# Reading a Nanobody Interface on a Bacterial KTSC Domain Protein

The target is a KTSC domain-containing protein from Bacteria; the chain shown may be only one domain of it.

Target sequence: MIVKFKGNSLGYSDLSEDQLYCVIGIEADHFRLLNDSGKPYLYPPEGFDIVDPREPEDWINQFGENGERYSYPGPLNQVGFFEDFFDRKHQQVSMFWRIVNRNLSKAA

The binder is a nanobody, a single antibody domain that reaches its target mainly through three loops, CDR1 to CDR3.

Starting nanobody sequence: QVQLVESGGGLVRTGGSLRLSCAASGSLSSLYLYKWYRQAPGLQREWIATIVNRYYSKYASSVEGRFTGSRENEETVYLYLNNLEPEDTAVYYCEVVDVETDEDYWGQGTQVTVSS

Here is the predicted structure of the unmutated complex.
């Protein structure tokens, strides 16, 4: 899935207007993508236009109690994974970059 | 410790091109992101590019379409500066970020001067 950021009027200083971003997962209906600093932050989908709606084949879809969508590659879809990633735990950081680098090469 | 060696700066005419390079050496036991910044005299340092891998890069709107990052291995990144204009005159800095430790390393900078 590839999305385009609509513009800086939405107040995201770490995203660039009209730049394309590869969505690496969906968490509570939010897009997780690598921002201009290379950090995998969550952003609300309303700030983007979907340019390529095709989803990676390795995504596993899950839904919360209110129907909110969670979609990640299986190893990234574990409870607390991104908490551990942002705490810089070695296993989660290594797993994340191995999978994301592989999936970014496929999106090319 | 990671050490950075920047090169490729110089003087060019408007419309000219340069290739900057940033070579990292030392204890390369983890994955790295490469970032490029520039600072013109009297201005704040400006982010211009993030090079994640061979296939994925981001650029500031001010340079997109003119500047292109290329990463051939984990230790060296290039920044191709095309269609240079006098406002591109700045010191260009490379930053390397170790994505496992969140530690970052900076080069000394390389001067780019674009004459009219």
């Amino acid at each position: 899935m590839i999305v385009k950021f609509k513009g800086n009027s939405l107040g995201y200083s770490d995203l660039s207007e009209d730049q394309l971003y590869c969505v690496i997962g969906i968490e509570a209906d939010h897009f997780r993508l690598l921002n201009d600093s290379g950090k995998p932050y969550l952003y609300p989908p309303e700030g983007f236009d979907i340019v390529d709606p095709r989803e990676p084949e390795d995504w596993i879809n899950q839904f919360g109690e209110n129907g909110e969508r969670y979609s990640y590659p299986g190893p990234l879809n574990q409870v607390g994974f991104f908490e551990d990633f942002f705490d810089r735990k070695h296993q989660q950081v290594s797993m994340f970059w191995r999978i994301v680098n592989r999936n970014l090469s496929k999106a090319a | 410790q990671v050490q950075l060696v920047e090169s490729g700066g110089g003087l060019v005419r408007t419309g000219g091109s340069l290739r900057l390079s940033c070579a990292a050496s030392g204890s390369l036991s983890s994955l790295y992101l490469y970032k490029w910044y520039r600072q013109a005299p009297g201005l704040q340092r400006e982010w211009i590019a993030t090079i994640v891998n061979r296939y994925y890069s981001k650029y500031a709107s001010s340079v997109e379409g003119r500047f292109t990052g290329s990463r051939e291995n984990e230790e060296t990144v290039y920044l191709y500066l095309n269609n240079l204009e006098p406002e591109d005159t700045a010191v260009y800095y490379c930053e390397v970020v170790d994505v496992e430790t969140d530690e970052d390393y900076w080069g000394q900078g390389t001067q780019v001067t674009v004459s009219s």

Residues are numbered sequentially along each chain, not by an antibody scheme.

The target site combines several surfaces. A helical face presents H90, V93, S94, W97, R98, N101, L104 and S105. Beside it, strands contribute Q19, L20, Y21, C22, L34, N35, G38 and K39, and loops add E17, D36, S37 and R88. The site therefore mixes greasy and aromatic patches with polar edges and the positive charges of K39 and R88.

In the starting nanobody, L31 and L33 in CDR1 and V99 in CDR3 lie against target W97. CDR2 runs along the strands, while D102 in CDR3 forms salt bridges with K39 and R88.

Every structure and outcome here is a model prediction, not a measurement, and experiments could disagree. Each round mutates the incumbent, which at first is the starting nanobody.

## 1. Y59D

The first mutation, Y59D in CDR2, is predicted to be deleterious, so the incumbent stays. Y59 holds target Q19 through a hydrogen bond from its own backbone, and the model gives no dependable placement for D59. Because that bond does not come from the side chain, the contacts alone do not explain the loss. Swapping a large aromatic ring for a small negative charge may disturb the loop.

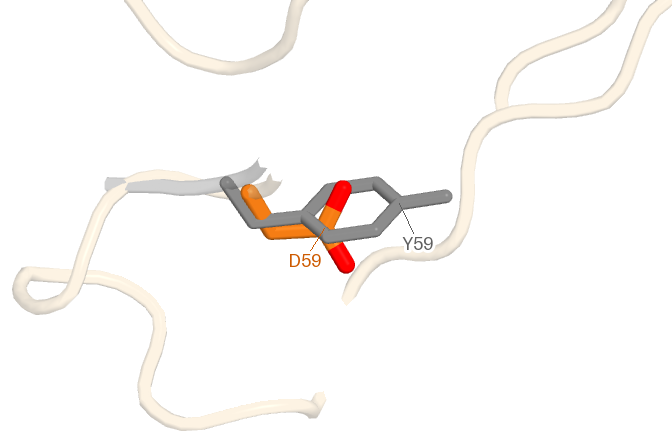
Y59D, with the variant laid onto the earlier design's pose: old side chain gray, new one orange, and no target residue (blue) close enough to be drawn. Each close-up shows one of several predicted models, with close polar atoms joined by dashes; the text goes by what most predictions agree on, which may be fewer bonds.

## 2. K35Q

This round tests K35Q in CDR1. Predicted binding is weaker, and the incumbent is kept. The side chain of K35 hydrogen-bonds to the backbone of target S37 and rests against that residue. Q35 has no reliably modelled position. Glutamine is also polar, but it is shorter and uncharged, which may leave it poorly suited to reaching S37.

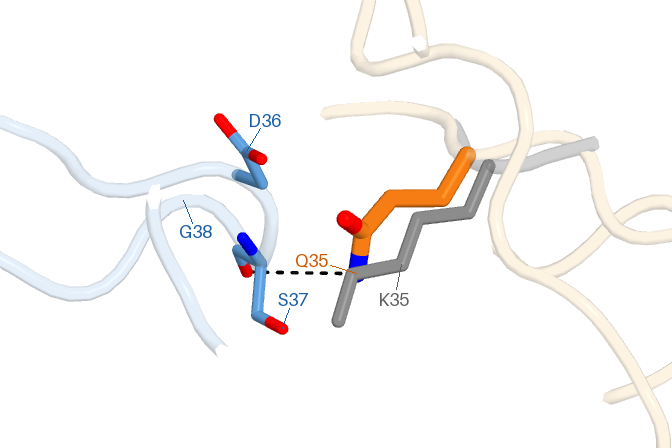
K35Q beside target residues D36, S37 and G38.

## 3. K58S

K58S, in CDR2, is computed to be unfavorable and is not carried forward. K58 lies along target Q19 and Y21, and its side chain hydrogen-bonds to the backbone of L20. For S58 the model offers no trustworthy placement. Serine is probably too small to cover the same surface.

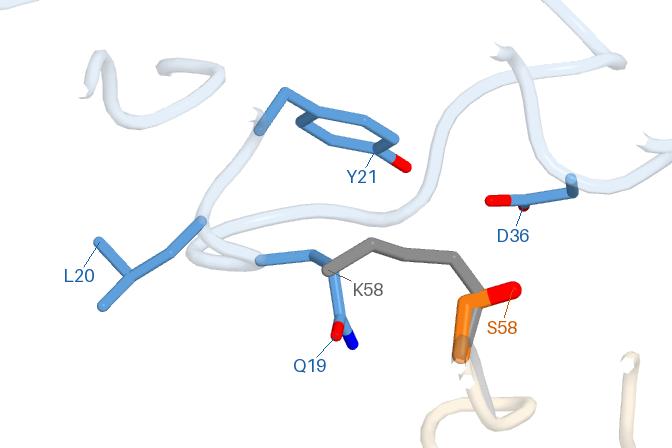
K58S, with the variant laid onto the earlier design's pose, near target residues Q19, L20, Y21 and D36.

## 4. L31F

In CDR1, L31F is predicted to strengthen binding by a large margin, and it becomes part of the incumbent. L31 touches only W97 on the target helix; F31 covers W97, R98 and N101. Neighboring L33 loses its contacts with G38 and W97 in this model, yet the overall prediction still rises. A broad aromatic side chain seems to suit the exposed tryptophan better than leucine does.

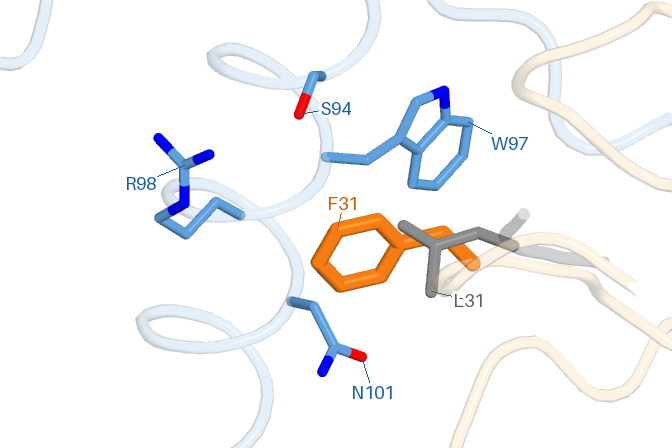
L31F against target residues S94, W97, R98 and N101.

## 5. S30E + K58L + V99A

Three mutations arrive together: S30E in CDR1, K58L in CDR2 and V99A in CDR3. The set is predicted to be beneficial, and all three join the incumbent. E30, like S30, makes no lasting contact with the target. L58 gives up the lysine's bond to L20 but still covers Q19 and Y21, and A99 still meets W97. Elsewhere, E100 gains a hydrogen bond to H90, while F31 loses N101 and Y56 loses L34. Leucine's greasy side chain may suit Y21, but the gain cannot be assigned to any one change.

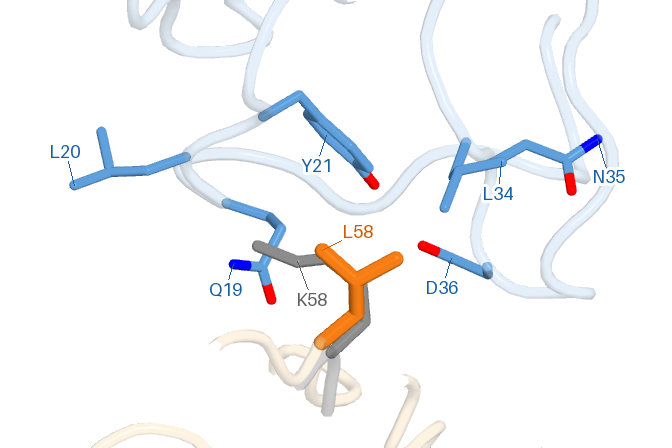
K58L among target residues Q19, L20, Y21, L34, N35 and D36.

## 6. Y55Q + E100L + T101E

Y55Q in CDR2 is combined with E100L and T101E in CDR3. Predicted binding is essentially unchanged, so the incumbent stands. Q55 keeps Y55's contacts with S105 and A108 and adds a hydrogen bond to S105. L100 exchanges the glutamate's bond to H90 for greasy contact with H90, V93 and S94. Residue 101 is marginal either way, grazing R88 as threonine and H90 as glutamate. N53 loses its bond to N101, and D102 its salt bridge with K39, so gains and losses may offset.

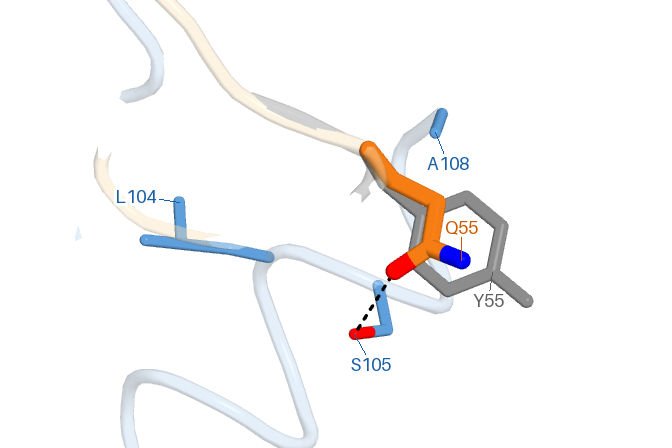
Y55Q near target residues L104, S105 and A108.

## 7. V52I

V52I, a lone mutation in CDR2, is predicted to be neutral, and the incumbent does not change. Both valine and isoleucine sit against target L34. The two are similar in size and equally greasy, which probably accounts for the small effect. The salt bridge from D102 to R88 is missing from this model, without a clear predicted cost.

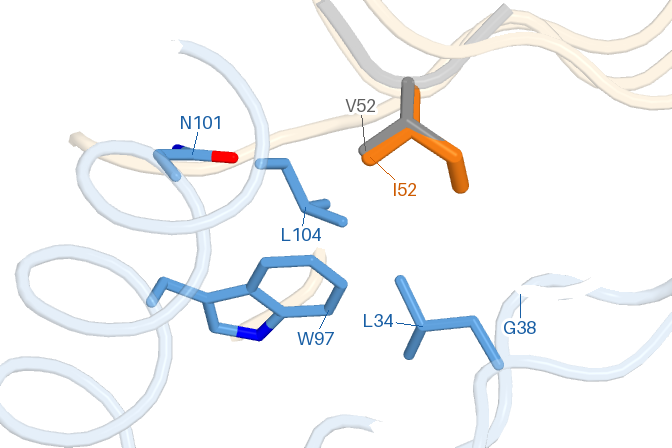
V52I near target residues L34, G38, W97, N101 and L104.

## 8. F31D + E100F + D102Y

F31D in CDR1 is joined by E100F and D102Y in CDR3. Together they are predicted to be strongly deleterious, and none is kept. In the incumbent, F31 covers W97 and R98, E100 bonds to H90 and touches V93, and D102 pairs with K39 and R88. None of the replacements has a dependable modelled position. One likely factor is that tyrosine at 102 has no negative charge to offer those two basic residues, though the round does not separate the three effects.

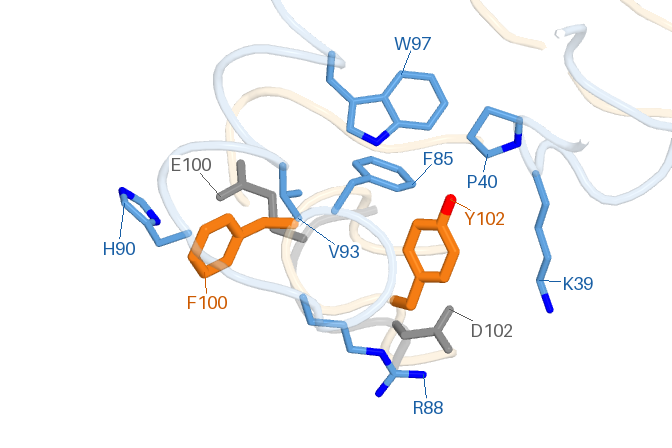
E100F and D102Y near target residues K39, P40, F85, R88, H90, V93 and W97.

## 9. L33I + V52L + N53L

L33I in CDR1 is tested with V52L and N53L in CDR2. Predicted binding is much weaker, and the incumbent remains. Greasy contact is largely preserved: I33 meets G38 and W97, L52 stays on L34, and L53 reaches N101 and L104. What disappears is polar, namely N53's hydrogen bond to N101, S61's to the backbone of E17 and E100's to H90. Those losses may contribute, but no single mutation can be blamed.

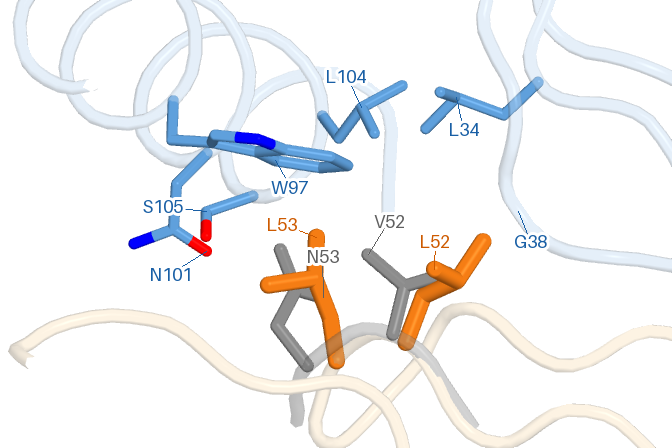
V52L and N53L near target residues L34, G38, W97, N101, L104 and S105.

## 10. Y56M

Y56M changes one CDR2 residue and is computed to be highly unfavorable, so the incumbent is retained. The side chain of Y56 hydrogen-bonds to the backbone of target C22 while its bulk lies against C22 and L104. M56 cannot be placed with confidence. Methionine is greasy but lacks tyrosine's hydroxyl and ring, so it probably cannot replace this mixed contact.

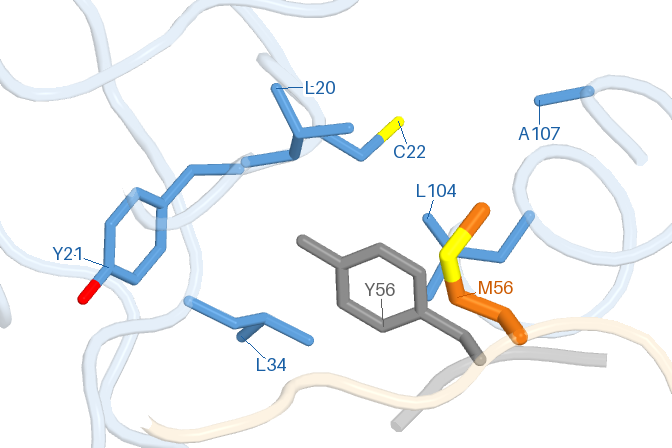
Y56M near target residues L20, Y21, C22, L34, L104 and A107.

## 11. F31A + Y55P + Y59W

This set pairs F31A in CDR1 with Y55P and Y59W in CDR2. Binding is predicted to be greatly reduced, and the incumbent stays in place. F31 had covered W97 and R98, Y55 had touched S105 and A108, and Y59 had held Q19 through its backbone. The model places none of the three new residues reliably. Alanine is far too small to replace phenylalanine's surface, a plausible contributor in a result the three mutations share.

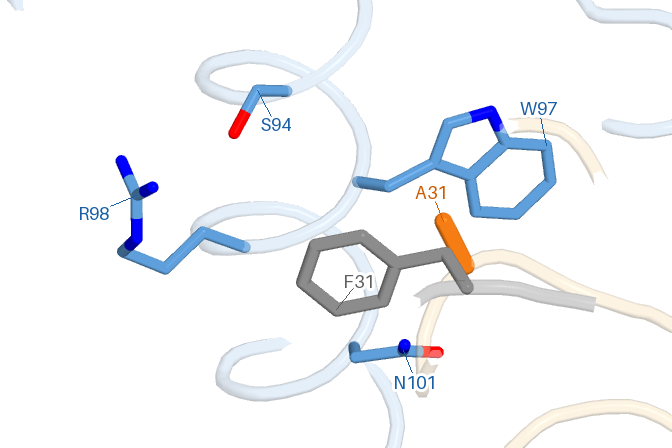
F31A, with the variant laid onto the earlier design's pose, near target residues S94, W97, R98 and N101.

## 12. L33F + V52I + E100M

L33F in CDR1, V52I in CDR2 and E100M in CDR3 are combined. The set is predicted to improve binding, and all three enter the incumbent. F33 covers G38 as well as W97, I52 keeps its place on L34, and M100 trades the glutamate's bond to H90 for contact with H90, V93 and S94. Since V52I alone was neutral in this same background, the gain more likely involves L33F, E100M or the combination. Added greasy surface is a reasonable explanation.

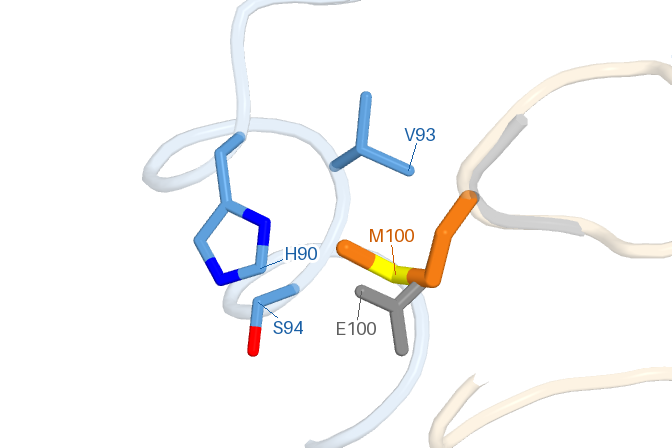
E100M near target residues H90, V93 and S94.

## 13. F33N

F33N in CDR1 is predicted to weaken binding, leaving the incumbent as it was. F33 lies across G38 and W97, whereas N33 only grazes W97. As a single change, it shows that position 33 matters in this background. A small polar side chain is likely a poor partner for tryptophan.

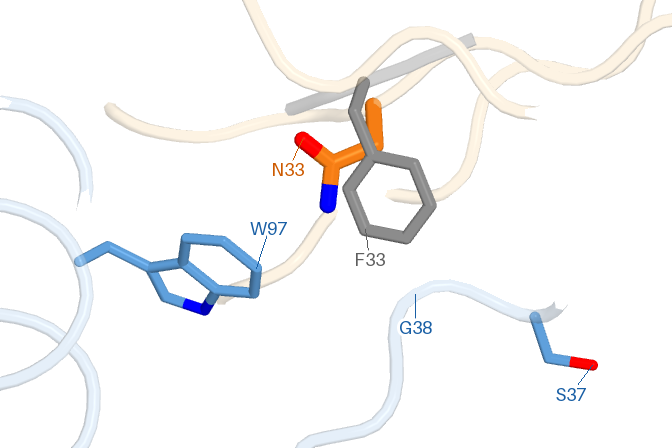
F33N near target residues S37, G38 and W97.

## 14. Y56L + Y59R + D102N

Two CDR2 mutations, Y56L and Y59R, accompany D102N in CDR3. The trio is predicted to be severely deleterious and is dropped. L56 keeps L104 but loses C22, including the hydrogen bond to its backbone. R59 retains the backbone bond to Q19. N102 still touches R88 and hydrogen-bonds to K39, but without a charge it forms no salt bridge. Y55 picks up L104, which evidently does not compensate. The lost polar and charged contacts may explain much of the drop, in unknown shares.

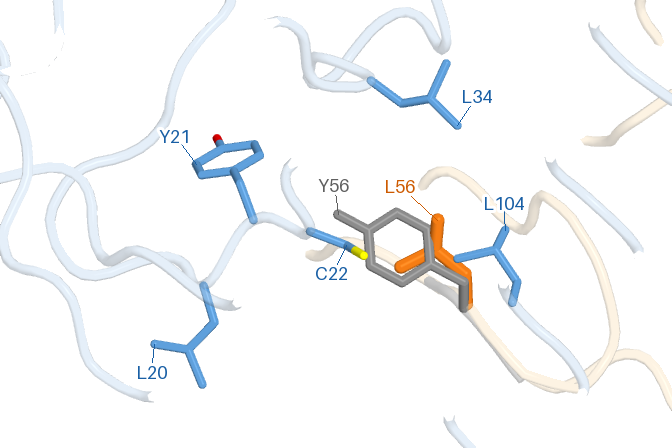
Y56L near target residues L20, Y21, C22, L34 and L104.

## 15. L58F

L58F acts alone in CDR2, and predicted binding falls sharply; the incumbent keeps L58. Leucine covers Q19 and Y21, while phenylalanine touches both and extends to N35 and D36. S61 loses its bond to the backbone of E17. The wider contact gives no sign of such a large penalty, so the contacts do not fully explain it; the ring may simply be too bulky here.

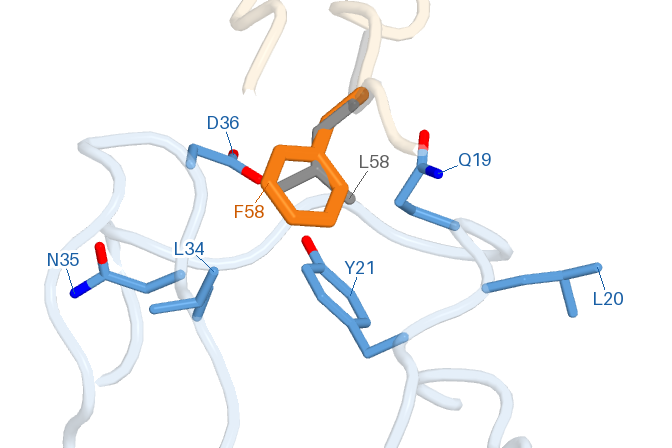
L58F among target residues Q19, L20, Y21, L34, N35 and D36.

## 16. F33D + Y55I + L58T

F33D in CDR1 joins Y55I and L58T in CDR2. The combination is computed to be very unfavorable, and the incumbent is unchanged. It replaces F33 on G38 and W97, Y55 on S105 and A108, and L58 on Q19 and Y21, with no reliable position for any newcomer. Putting a negative charge in place of an aromatic ring beside W97 is one probable problem, but the effects remain entangled.

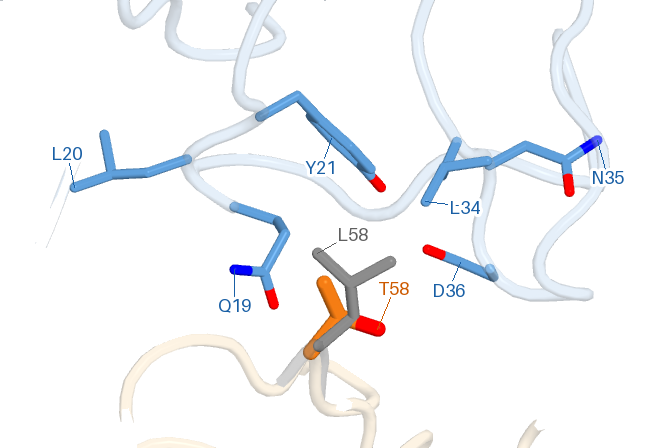
L58T, with the variant laid onto the earlier design's pose, near target residues Q19, L20, Y21, L34, N35 and D36.

## 17. T50K + A99I + M100L

T50K in CDR2 is tested with A99I and M100L in CDR3. Predicted binding is far weaker, and none of the three is adopted. The whole nanobody shifts on the target. T50's side-chain bond to the backbone of D36 gives way to one from K50 to the backbone of L20. I99 meets G38 and W97, but its backbone now bonds to K39 instead of R88. L100 merely grazes R88 and V93, and F33 leaves W97 for S37. The larger side chains at 50 and 99 may not fit the original arrangement, though neither was tested alone.

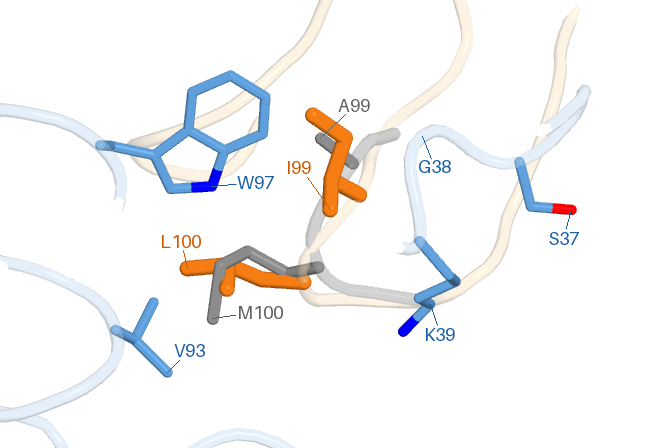
A99I and M100L, with the old binder laid onto the new pose, near target residues S37, G38, K39, V93 and W97.

## 18. F31V + K35N + D102P

F31V and K35N in CDR1 come with D102P in CDR3. The set is predicted to weaken binding severely, so the incumbent survives. F31 now covers S94, W97 and R98, K35 rests on S37, and D102 pairs with K39 and R88; the model cannot confidently place any replacement. Proline's lack of charge would remove the salt bridges, a likely but not isolated contributor.

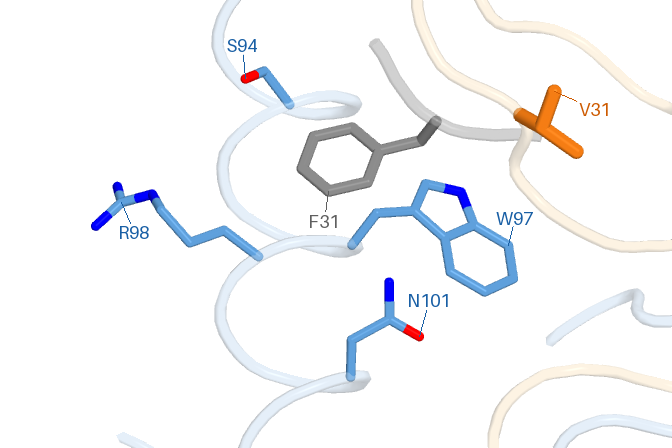
F31V, with the variant laid onto the earlier design's pose, near target residues S94, W97, R98 and N101.

## The final design

The overall best is the incumbent from round 12, carrying S30E, L31F, L33F, V52I, K58L, V99A and E100M. It is predicted to bind far more strongly than the starting nanobody, and its interface is modelled with confidence.

Final nanobody sequence: QVQLVESGGGLVRTGGSLRLSCAASGSLSEFYFYKWYRQAPGLQREWIATIINRYYSLYASSVEGRFTGSRENEETVYLYLNNLEPEDTAVYYCEVVDAMTDEDYWGQGTQVTVSS

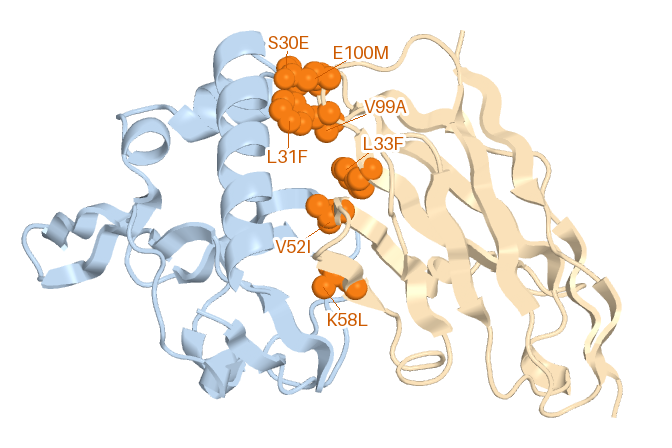
The whole final complex, with the target pale blue, the binder pale orange and the side chains that differ from the start shown as orange spheres.

## What this target wants from a binder

The predictions favor an aromatic pair in CDR1 facing target W97. Phenylalanine at 31 has the clearest support, since it was a large gain on its own; the alanine, valine and aspartate versions fared badly, though always in company. At 33, phenylalanine came in with a successful set, and replacing it with asparagine alone was costly.

In CDR2, Y56 appears to need both its ring and its hydroxyl against C22 and L104. Position 58 favors a mid-sized greasy side chain over Q19 and Y21: serine and phenylalanine each lost alone, while leucine's benefit came within a set. Position 52 accepts valine or isoleucine against L34. Y59 is best left alone, although its visible contact comes from the backbone.

K35 is worth keeping near S37, as is a negative charge at 102 facing K39 and R88, though the evidence at 102 comes only from combined mutations. At 100, methionine belongs to the best set, but neighboring changes blur its own value. Small alanine at 99 is compatible with the final pose.

What to avoid, on these predictions, is small or charged residues facing W97, uncharged ones facing the basic pair, and the assumption that more contact means stronger binding. Round 15 widened the contact and still lost heavily.